User: This site on shikimate kinase is mostly helical and mixes greasy side chains with acidic, basic and polar ones. How can a nanobody cover it without leaving buried charges unpaired?

Target: MTVEAGTNVTLIGMPGSGKSTIGVVLAKRINRQFVDTDLVIQTSQQRTLQQIMDVDGFDRFCQIEEEAVLSLAVDYHVIATGGSVCYGPDGMAHLQKLGRIVFLKTSLATLEQRLSDMATRGIALKPGQSLEQLLHERNALYEKYAQITIECDGLNVERICERIEAALS

Starting nanobody: EVKLVESGGGLVQPGGSLRLSCAASGFTFSLGRYGWYRQTPGKQRDLVADIALFDLTQYGDSVKGRFTISRDNTKNTVYLQMNSLKPEDTAVYYCARIRGYRDDGNIYWGQGTQVTVSS

Predicted complex (target, then binder):
């Protein structure tokens, strides 16, 4: 299968789903460049994602994130995104035009194990909100926007990349 | 609110040079995608050049090799260096902030600056 809408592959999913790690390995495997929108945001703001959320708030962070996505004009990239990218509908439409969107779906148990540094990774829970409630909310959005969903539990990075490549073919 | 203010237009002889500047304010400048467009009376605005994240640039065919778009994030300014100017480069030049690949309704425009190339 050709990448007719665009030449990029975008990875979406919860914080802790491995988007950046899987993205770098995938980029090497399919002969593409790599960009991580979280790093674009941090370098443009000269702050960590958590610092932005603490000072400016979550709504403002989502606006900044959407603008970073909207500024992308790359070709032949794997694009790793932040967990909240799904809240920006203009940004998601832009990513769909840039190429295929792959949702890396990961269970609550796996996410809890991986998210030991949640404060430094910029994840924000509403007062009283559990990670499970956030996961439910966001999975509906990820599934809405993605063309490809990969069930990641129990798979290592290489197996996940193989499945992504098979789905892109 | 996004505000774009162009400067540097004027009258120049063929073969000459001009540098246009666009002072931008409102949103985070370093995350913006910016462009220069030009328009002659009775015609649509044509893309001259744009600059995206990572300073990725593209140019219209008629200006490639002669014009250079650049940006300075410390001054919140976009530039268009125009060399080897020709009479057909005469137009109003507009700075633009481009938001994605949406239609023209997702482009924020400056007021424009006149460039006239004439002997």
């Amino acid at each position: 299968m050709t990448v007719e809408a665009g030449t990029n592959v975008t990875l979406i999913g919860m914080p802790g789903s491995g988007k950046s790690t899987i993205g770098v390995v995938l980029a090497k495997r399919i002969n593409r460049q790599f960009v991580d929108t979280d790093l674009v945001i941090q370098t443009s703001q000269q702050r960590t994602l958590q610092q932005i959320m603490d000072v400016d708030g979550f709504d403002r962070f989502c606006q900044i994130e959407e603008e970073a996505v909207l500024s992308l004009a790359v070709d032949y990239h794997v694009i790793a995104t932040g967990g909240s990218v799904c809240y920006g509908p203009d940004g998601m439409a832009h990513l769909q035009k840039l190429g295929r969107i792959v949702f890396l779906k990961t269970s609550l148990a796996t996410l809890e194990q991986r998210l030991s540094d949640m404060a430094t990774r910029g994840i924000a829970l509403k007062p009283g909100q559990s990670l499970e409630q956030l996961l439910h909310e966001r999975n509906a959005l990820y599934e809405k926007y993605a063309q490809i969903t990969i069930e990641c539990d129990g798979l290592n990075v290489e197996r996940i990349c193989e499945r992504i490549e098979a789905a892109l073919s | 609110e996004v505000k774009l203010v162009e400067s540097g237009g004027g009258l120049v002889q063929p073969g000459g040079s001009l540098r246009l500047s666009c002072a931008a304010s409102g949103f985070t400048f370093s995350l913006g995608r910016y462009g220069w467009y030009r328009q002659t009376p009775g015609k649509q605005r044509d893309l001259v050049a744009d600059i995206a994240l990572f300073d990725l640039t593209q140019y219209g065919d008629s200006v490639k090799g002669r014009f250079t778009i650049s940006r300075d994030n410390t001054k919140n300014t976009v530039y268009l260096q125009m060399n080897s100017l020709k009479p057909e480069d005469t137009a109003v030049y507009y700075c633009a902030r481009i938001r994605g690949y949406r239609d023209d309704g997702n482009i924020y425009w400056g007021q424009g600056t006149q460039v006239t190339v004439s002997s």

Reply: We can compare candidates one by one, each against the current lead. Every structure and outcome here is a computed prediction, not a laboratory measurement. Numbering runs sequentially along each chain rather than following an antibody scheme, and mutations are always in the binder.

User: In CDR3, G100 grazes target L70 and H94, while Y101 rests against target H94 and K97 and hydrogen-bonds to H94 through its backbone. Will G100K/Y101N let the binder engage more strongly?

Reply: No, less strongly, the prediction says. No reliable pose emerges. Losing the aromatic ring or crowding position 100 could each be responsible.

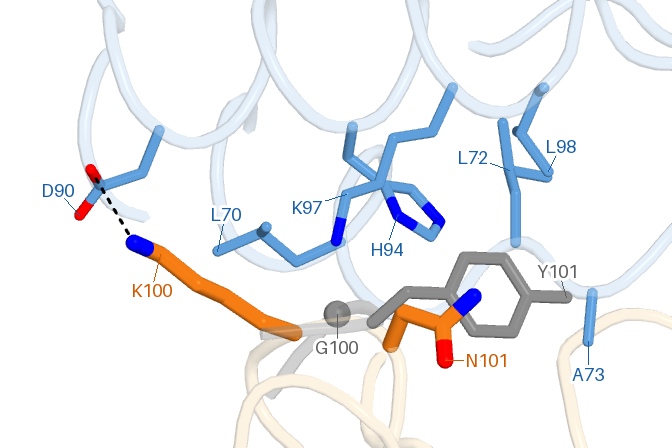
G100K/Y101N near target L70, H94 and K97, with old side chains gray, new ones orange and target residues blue. Dashes in these pictures mark polar contacts in a single prediction; the text goes by what most predictions agree on, which may be fewer bonds.

User: L56 in CDR2 leans on target V74. Is L56I harmful or helpful to the complex?

Reply: Helpful, as modelled, and this becomes the current lead. I56 still meets V74, while binder R99 loses its packing against target D90. Isoleucine may fit the spot better, though the contacts don't explain the gain.

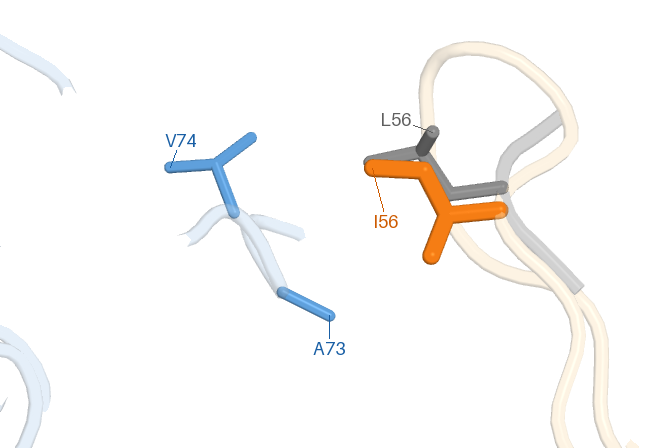
L56I beside target A73 and V74.

User: L53 in CDR2 nestles among target V40, S71 and L72, sharing a backbone hydrogen bond with S71. Is complex formation favoured or disfavoured by L53N?

Reply: Strongly disfavoured in the prediction, with no dependable placement. Asparagine is close to leucine in size, so the likely problem is burying a polar amide in a greasy patch.

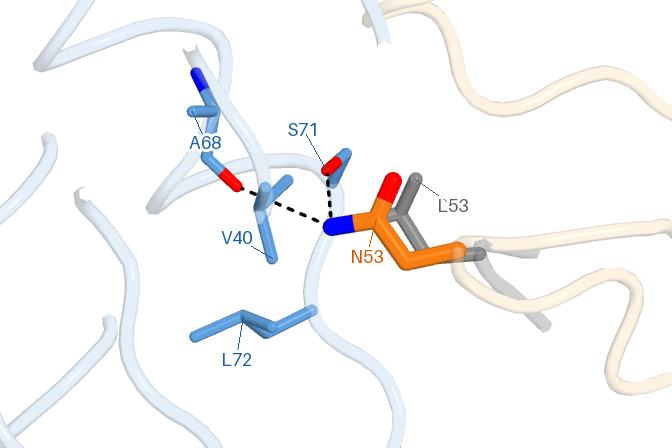
L53N among target V40, A68, S71 and L72.

User: T28 in CDR1 hydrogen-bonds to target Q45. What is the expected binding outcome of T28F?

Reply: Likely comparable to the current lead, which stays. F28 lies against target I64, and a backbone hydrogen bond between binder G100 and target L70 disappears. New packing may roughly offset the lost polar contacts.

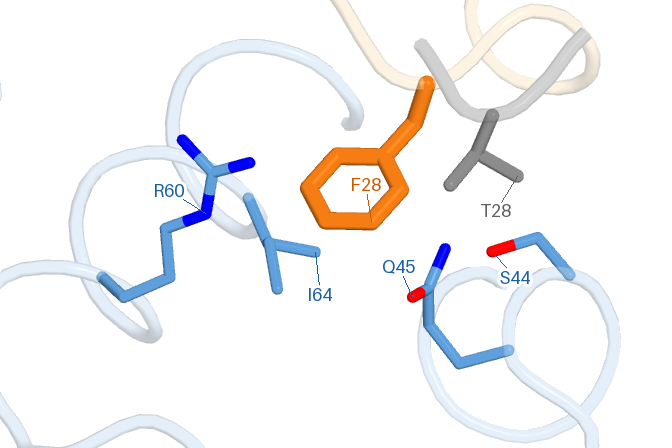
T28F with target S44, Q45, R60 and I64.

User: L31 in CDR1 touches target S44 and A68, and its backbone bonds to S71. R99 in CDR3 forms salt bridges with target E66, E67 and D90. Is L31R/R99N going to bind worse?

Reply: Yes, far worse by prediction, and the pose is uncertain. Removing the acidic cluster's positive partner and putting a charge where leucine packed are both plausible causes, and this candidate cannot separate them.

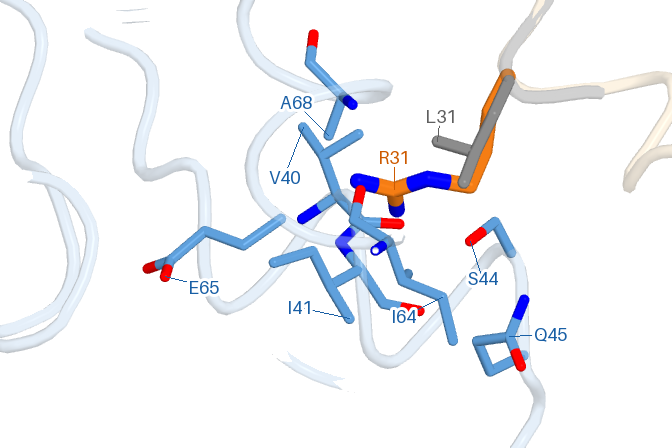
L31R laid onto the earlier design's pose, near target I41, S44, Q45 and A68.

User: In the current lead, G100 makes that backbone hydrogen bond with target L70. Will G100Q strengthen engagement?

Reply: No, predicted binding is much weaker, with no settled arrangement. Glycine takes little room and allows unusual backbone angles, either of which may let the loop reach L70.

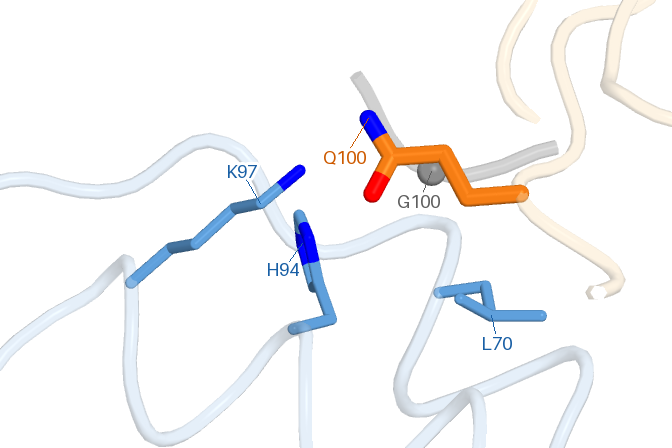
G100Q near target L70, H94 and K97.

User: In CDR2, F54 covers target V35, V40 and V74, while Q58 has no lasting contact. Does F54L/Q58H harm or help the complex?

Reply: It is predicted to help greatly, and both mutations join the current lead. L54 keeps only V40, and H58 just brushes target A73. Binder L53 gains target A68, while R99 loses its bridges to target E66 and D90. A smaller residue at 54 might let CDR2 seat better, but neither mutation can be credited alone.

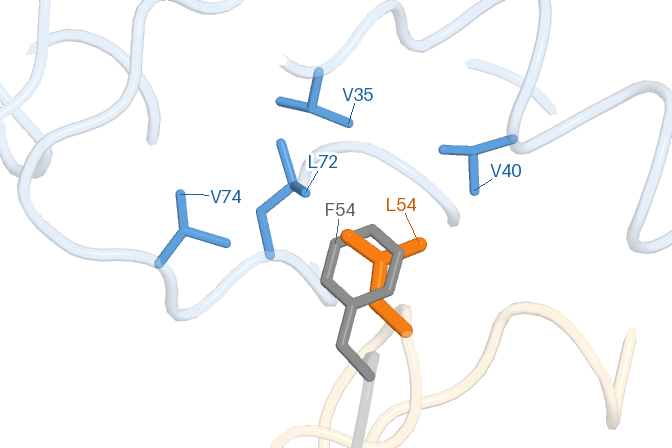
F54L beside target V35, V40, L72 and V74.

User: Binder L31 now lies against target S44 and Q45, keeping its backbone bond to S71. Does L31S favour or disfavour complex formation?

Reply: It heavily disfavours the modelled complex, leaving no trustworthy pose. Serine could make the same backbone bond, so the loss probably comes from removing leucine's nonpolar bulk.

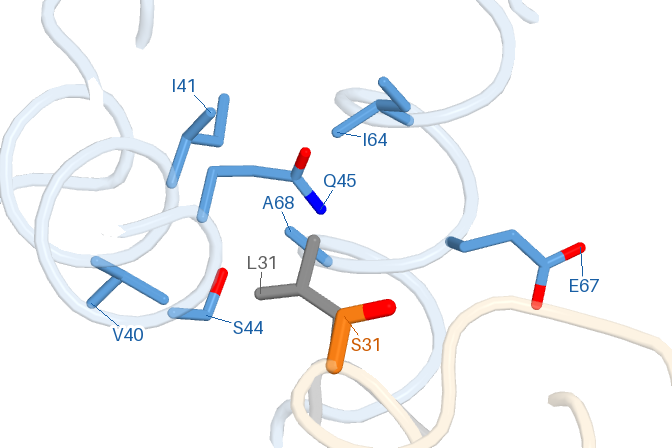
L31S with target I41, S44, Q45 and A68.

User: R33 in CDR1 touches target S71 and hydrogen-bonds to it through the backbone. What should we expect from R33P?

Reply: Binding is likely to be severely impaired, and new contacts cannot be assigned. Proline lacks an amide hydrogen and restricts the backbone, which could disrupt the bond to S71.

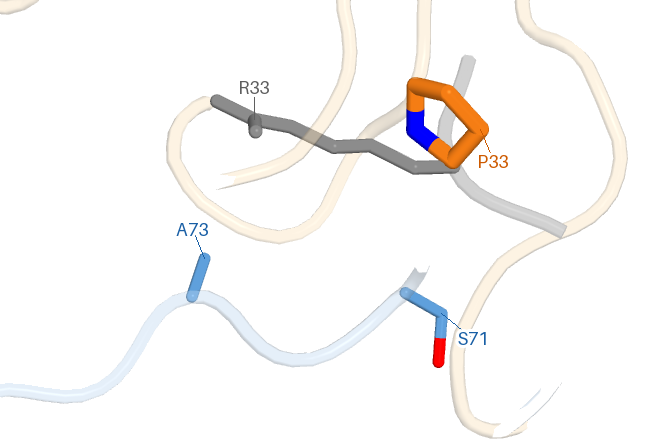
R33P near target S71 and A73.

User: Back at G100, still bonded to the backbone of target L70, is the smaller substitution G100A going to bind worse?

Reply: Yes, it is predicted to be far worse, with no clear docking. That even a methyl group costs so much suggests a need for glycine's flexibility or very close approach.

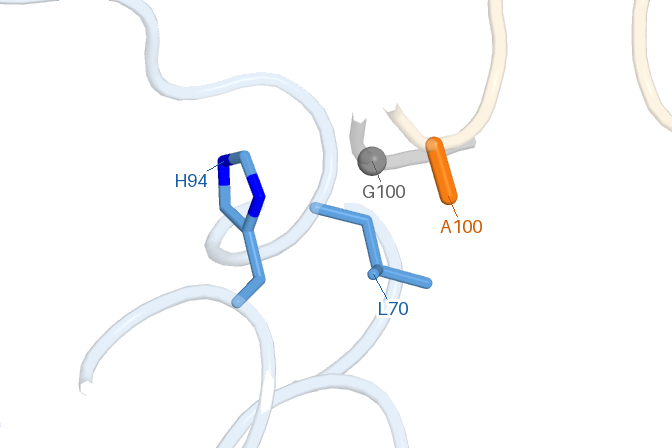
G100A beside target L70 and H94.

User: D104 in CDR3 rests against target K97 and forms a salt bridge with it. Will D104E make the binder engage more strongly?

Reply: No, about as strongly in the prediction, so D104 stays. E104 keeps the bridge, and binder Y101 gains a hydrogen bond to the K97 backbone. A flexible lysine can presumably reach either acid.

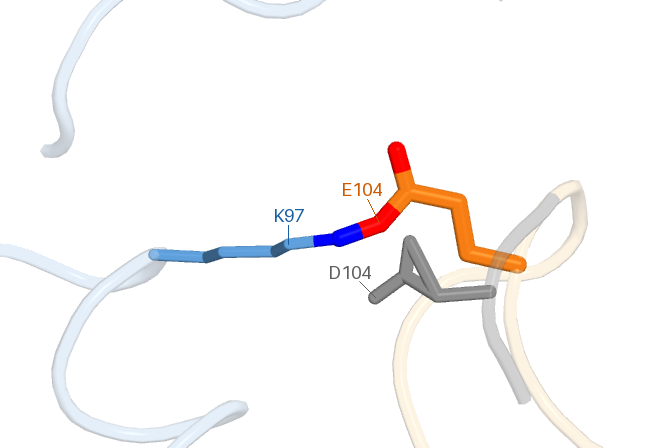
D104E with target K97.

User: Binder R33 contacts target S71, and binder L54 touches target V40. Is R33Q/L54I harmful or helpful?

Reply: Very harmful, as computed, with no reliable pose to inspect. Glutamine might support CDR1 less well than arginine, or isoleucine's branching might fit poorly against V40. Their shares are unknown.

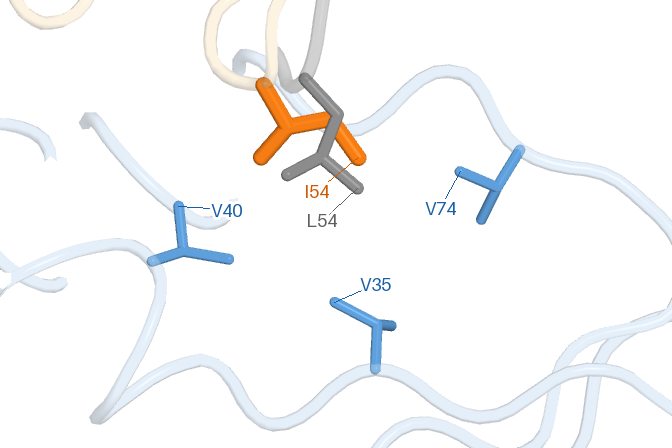
L54I near target V35, V40 and V74.

User: G32 in CDR1 only skims target S71. Is complex formation favoured or disfavoured by G32T?

Reply: Favoured in the prediction, making this the current lead. T32 touches target E67 and hydrogen-bonds to it. Binder R99 gives up packing against E67 but regains its bridges to target E66 and D90. The added hydroxyl plausibly helps satisfy the acidic cluster.

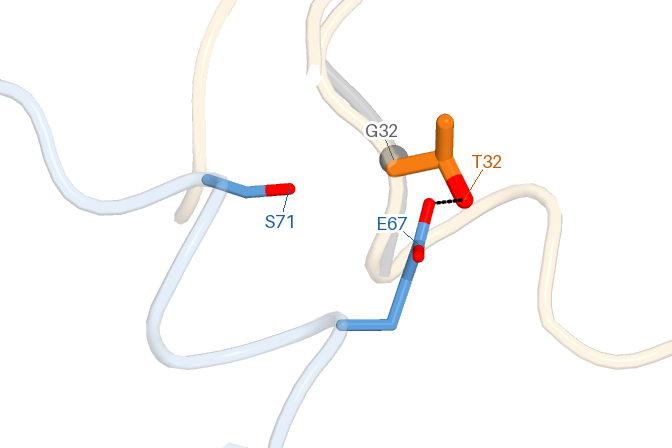
G32T beside target E67 and S71.

User: With T32 bonded to target E67, and R99 bridging all three acids and touching target L70, what is the expected outcome of T32L/R99H?

Reply: Likely much weaker binding, with the placement unresolved. Leucine has no hydroxyl, and histidine is shorter than arginine and mostly neutral, so either mutation could leave acids without partners.

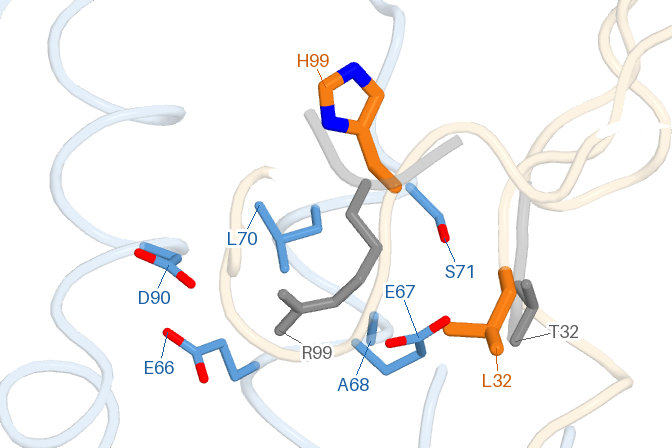
T32L/R99H laid onto the earlier design's pose, near target E66, E67, L70 and D90.

User: Y34 in CDR1 makes no persistent target contact. Is Y34L going to bind worse?

Reply: Yes, worse as modelled. L34 has no lasting contact either, but binder F27 loses target R60, and binder T28 trades packing against target I64 for a hydrogen bond to R60. The tyrosine may help shape the loop from within.

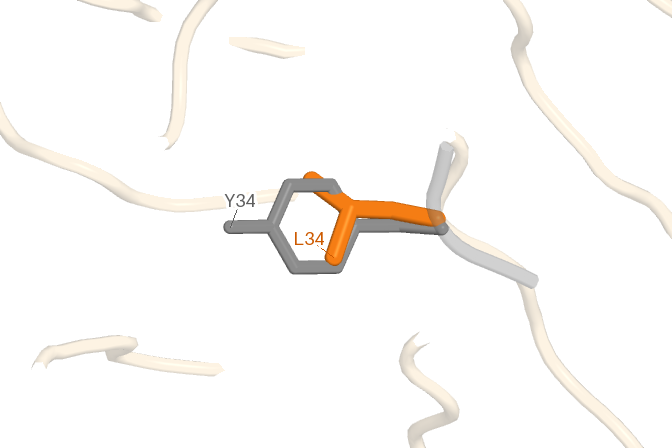
Y34L, with no target residue close enough to draw.

User: F27 in CDR1 lies against target R60 and I64, and L31 now spans target I41, S44, Q45 and A68. Will F27D/L31V strengthen engagement?

Reply: No, it is predicted to weaken it. D27 pairs with R60 but sits near the like charge of target D56. V31 keeps the backbone bond to target S71 and touches E67 and A68, while binder T32 loses its hold on E67. Repulsion, valine's shorter reach or both may be responsible.

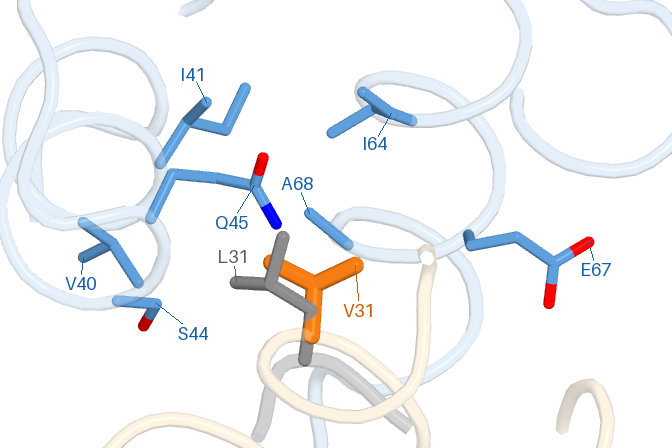
L31V among target I41, S44, Q45, E67 and A68.

User: Which design ranks highest overall?

Reply: The one carrying G32T/F54L/L56I/Q58H. It is predicted to bind far better than the start, with moderate confidence in its interface.

Final sequence: EVKLVESGGGLVQPGGSLRLSCAASGFTFSLTRYGWYRQTPGKQRDLVADIALLDITHYGDSVKGRFTISRDNTKNTVYLQMNSLKPEDTAVYYCARIRGYRDDGNIYWGQGTQVTVSS

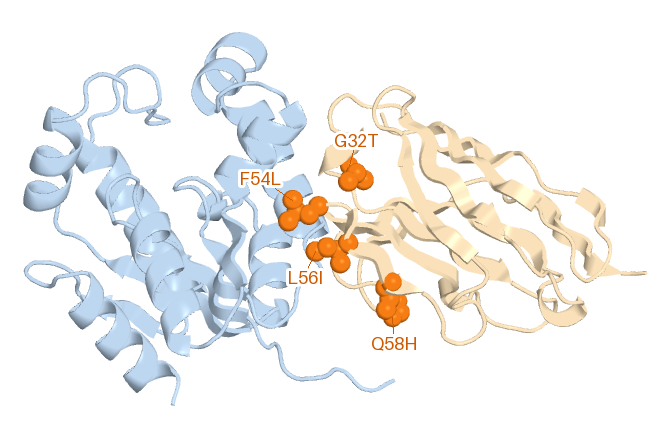
The whole final complex, with the target pale blue, the binder pale orange and side chains that differ from the start as orange spheres.

User: What does this target want from a binder?

Reply: The predictions favour nonpolar packing around a set of backbone hydrogen bonds, from binder positions 31, 33 and 53 to target S71 and from G100 to target L70. Leucine suits 31, against the target helix bearing I41 and S44, and 53, against target V40 and L72. Isoleucine is preferred at 56, and L54 with H58 is favoured as a pair.

The target's acidic E66, E67 and D90 appear to want positive charge and hydrogen-bond donors, supplied by binder R97, R99 and T32, although neither arginine is varied alone. Binder position 104 accepts either acid opposite target K97, and 28 accepts threonine or phenylalanine.

The predictions argue against small polar residues at 31 or 53, proline at 33 and adding a side chain at 100. They also favour keeping Y34, so a residue without target contacts is not necessarily free to change.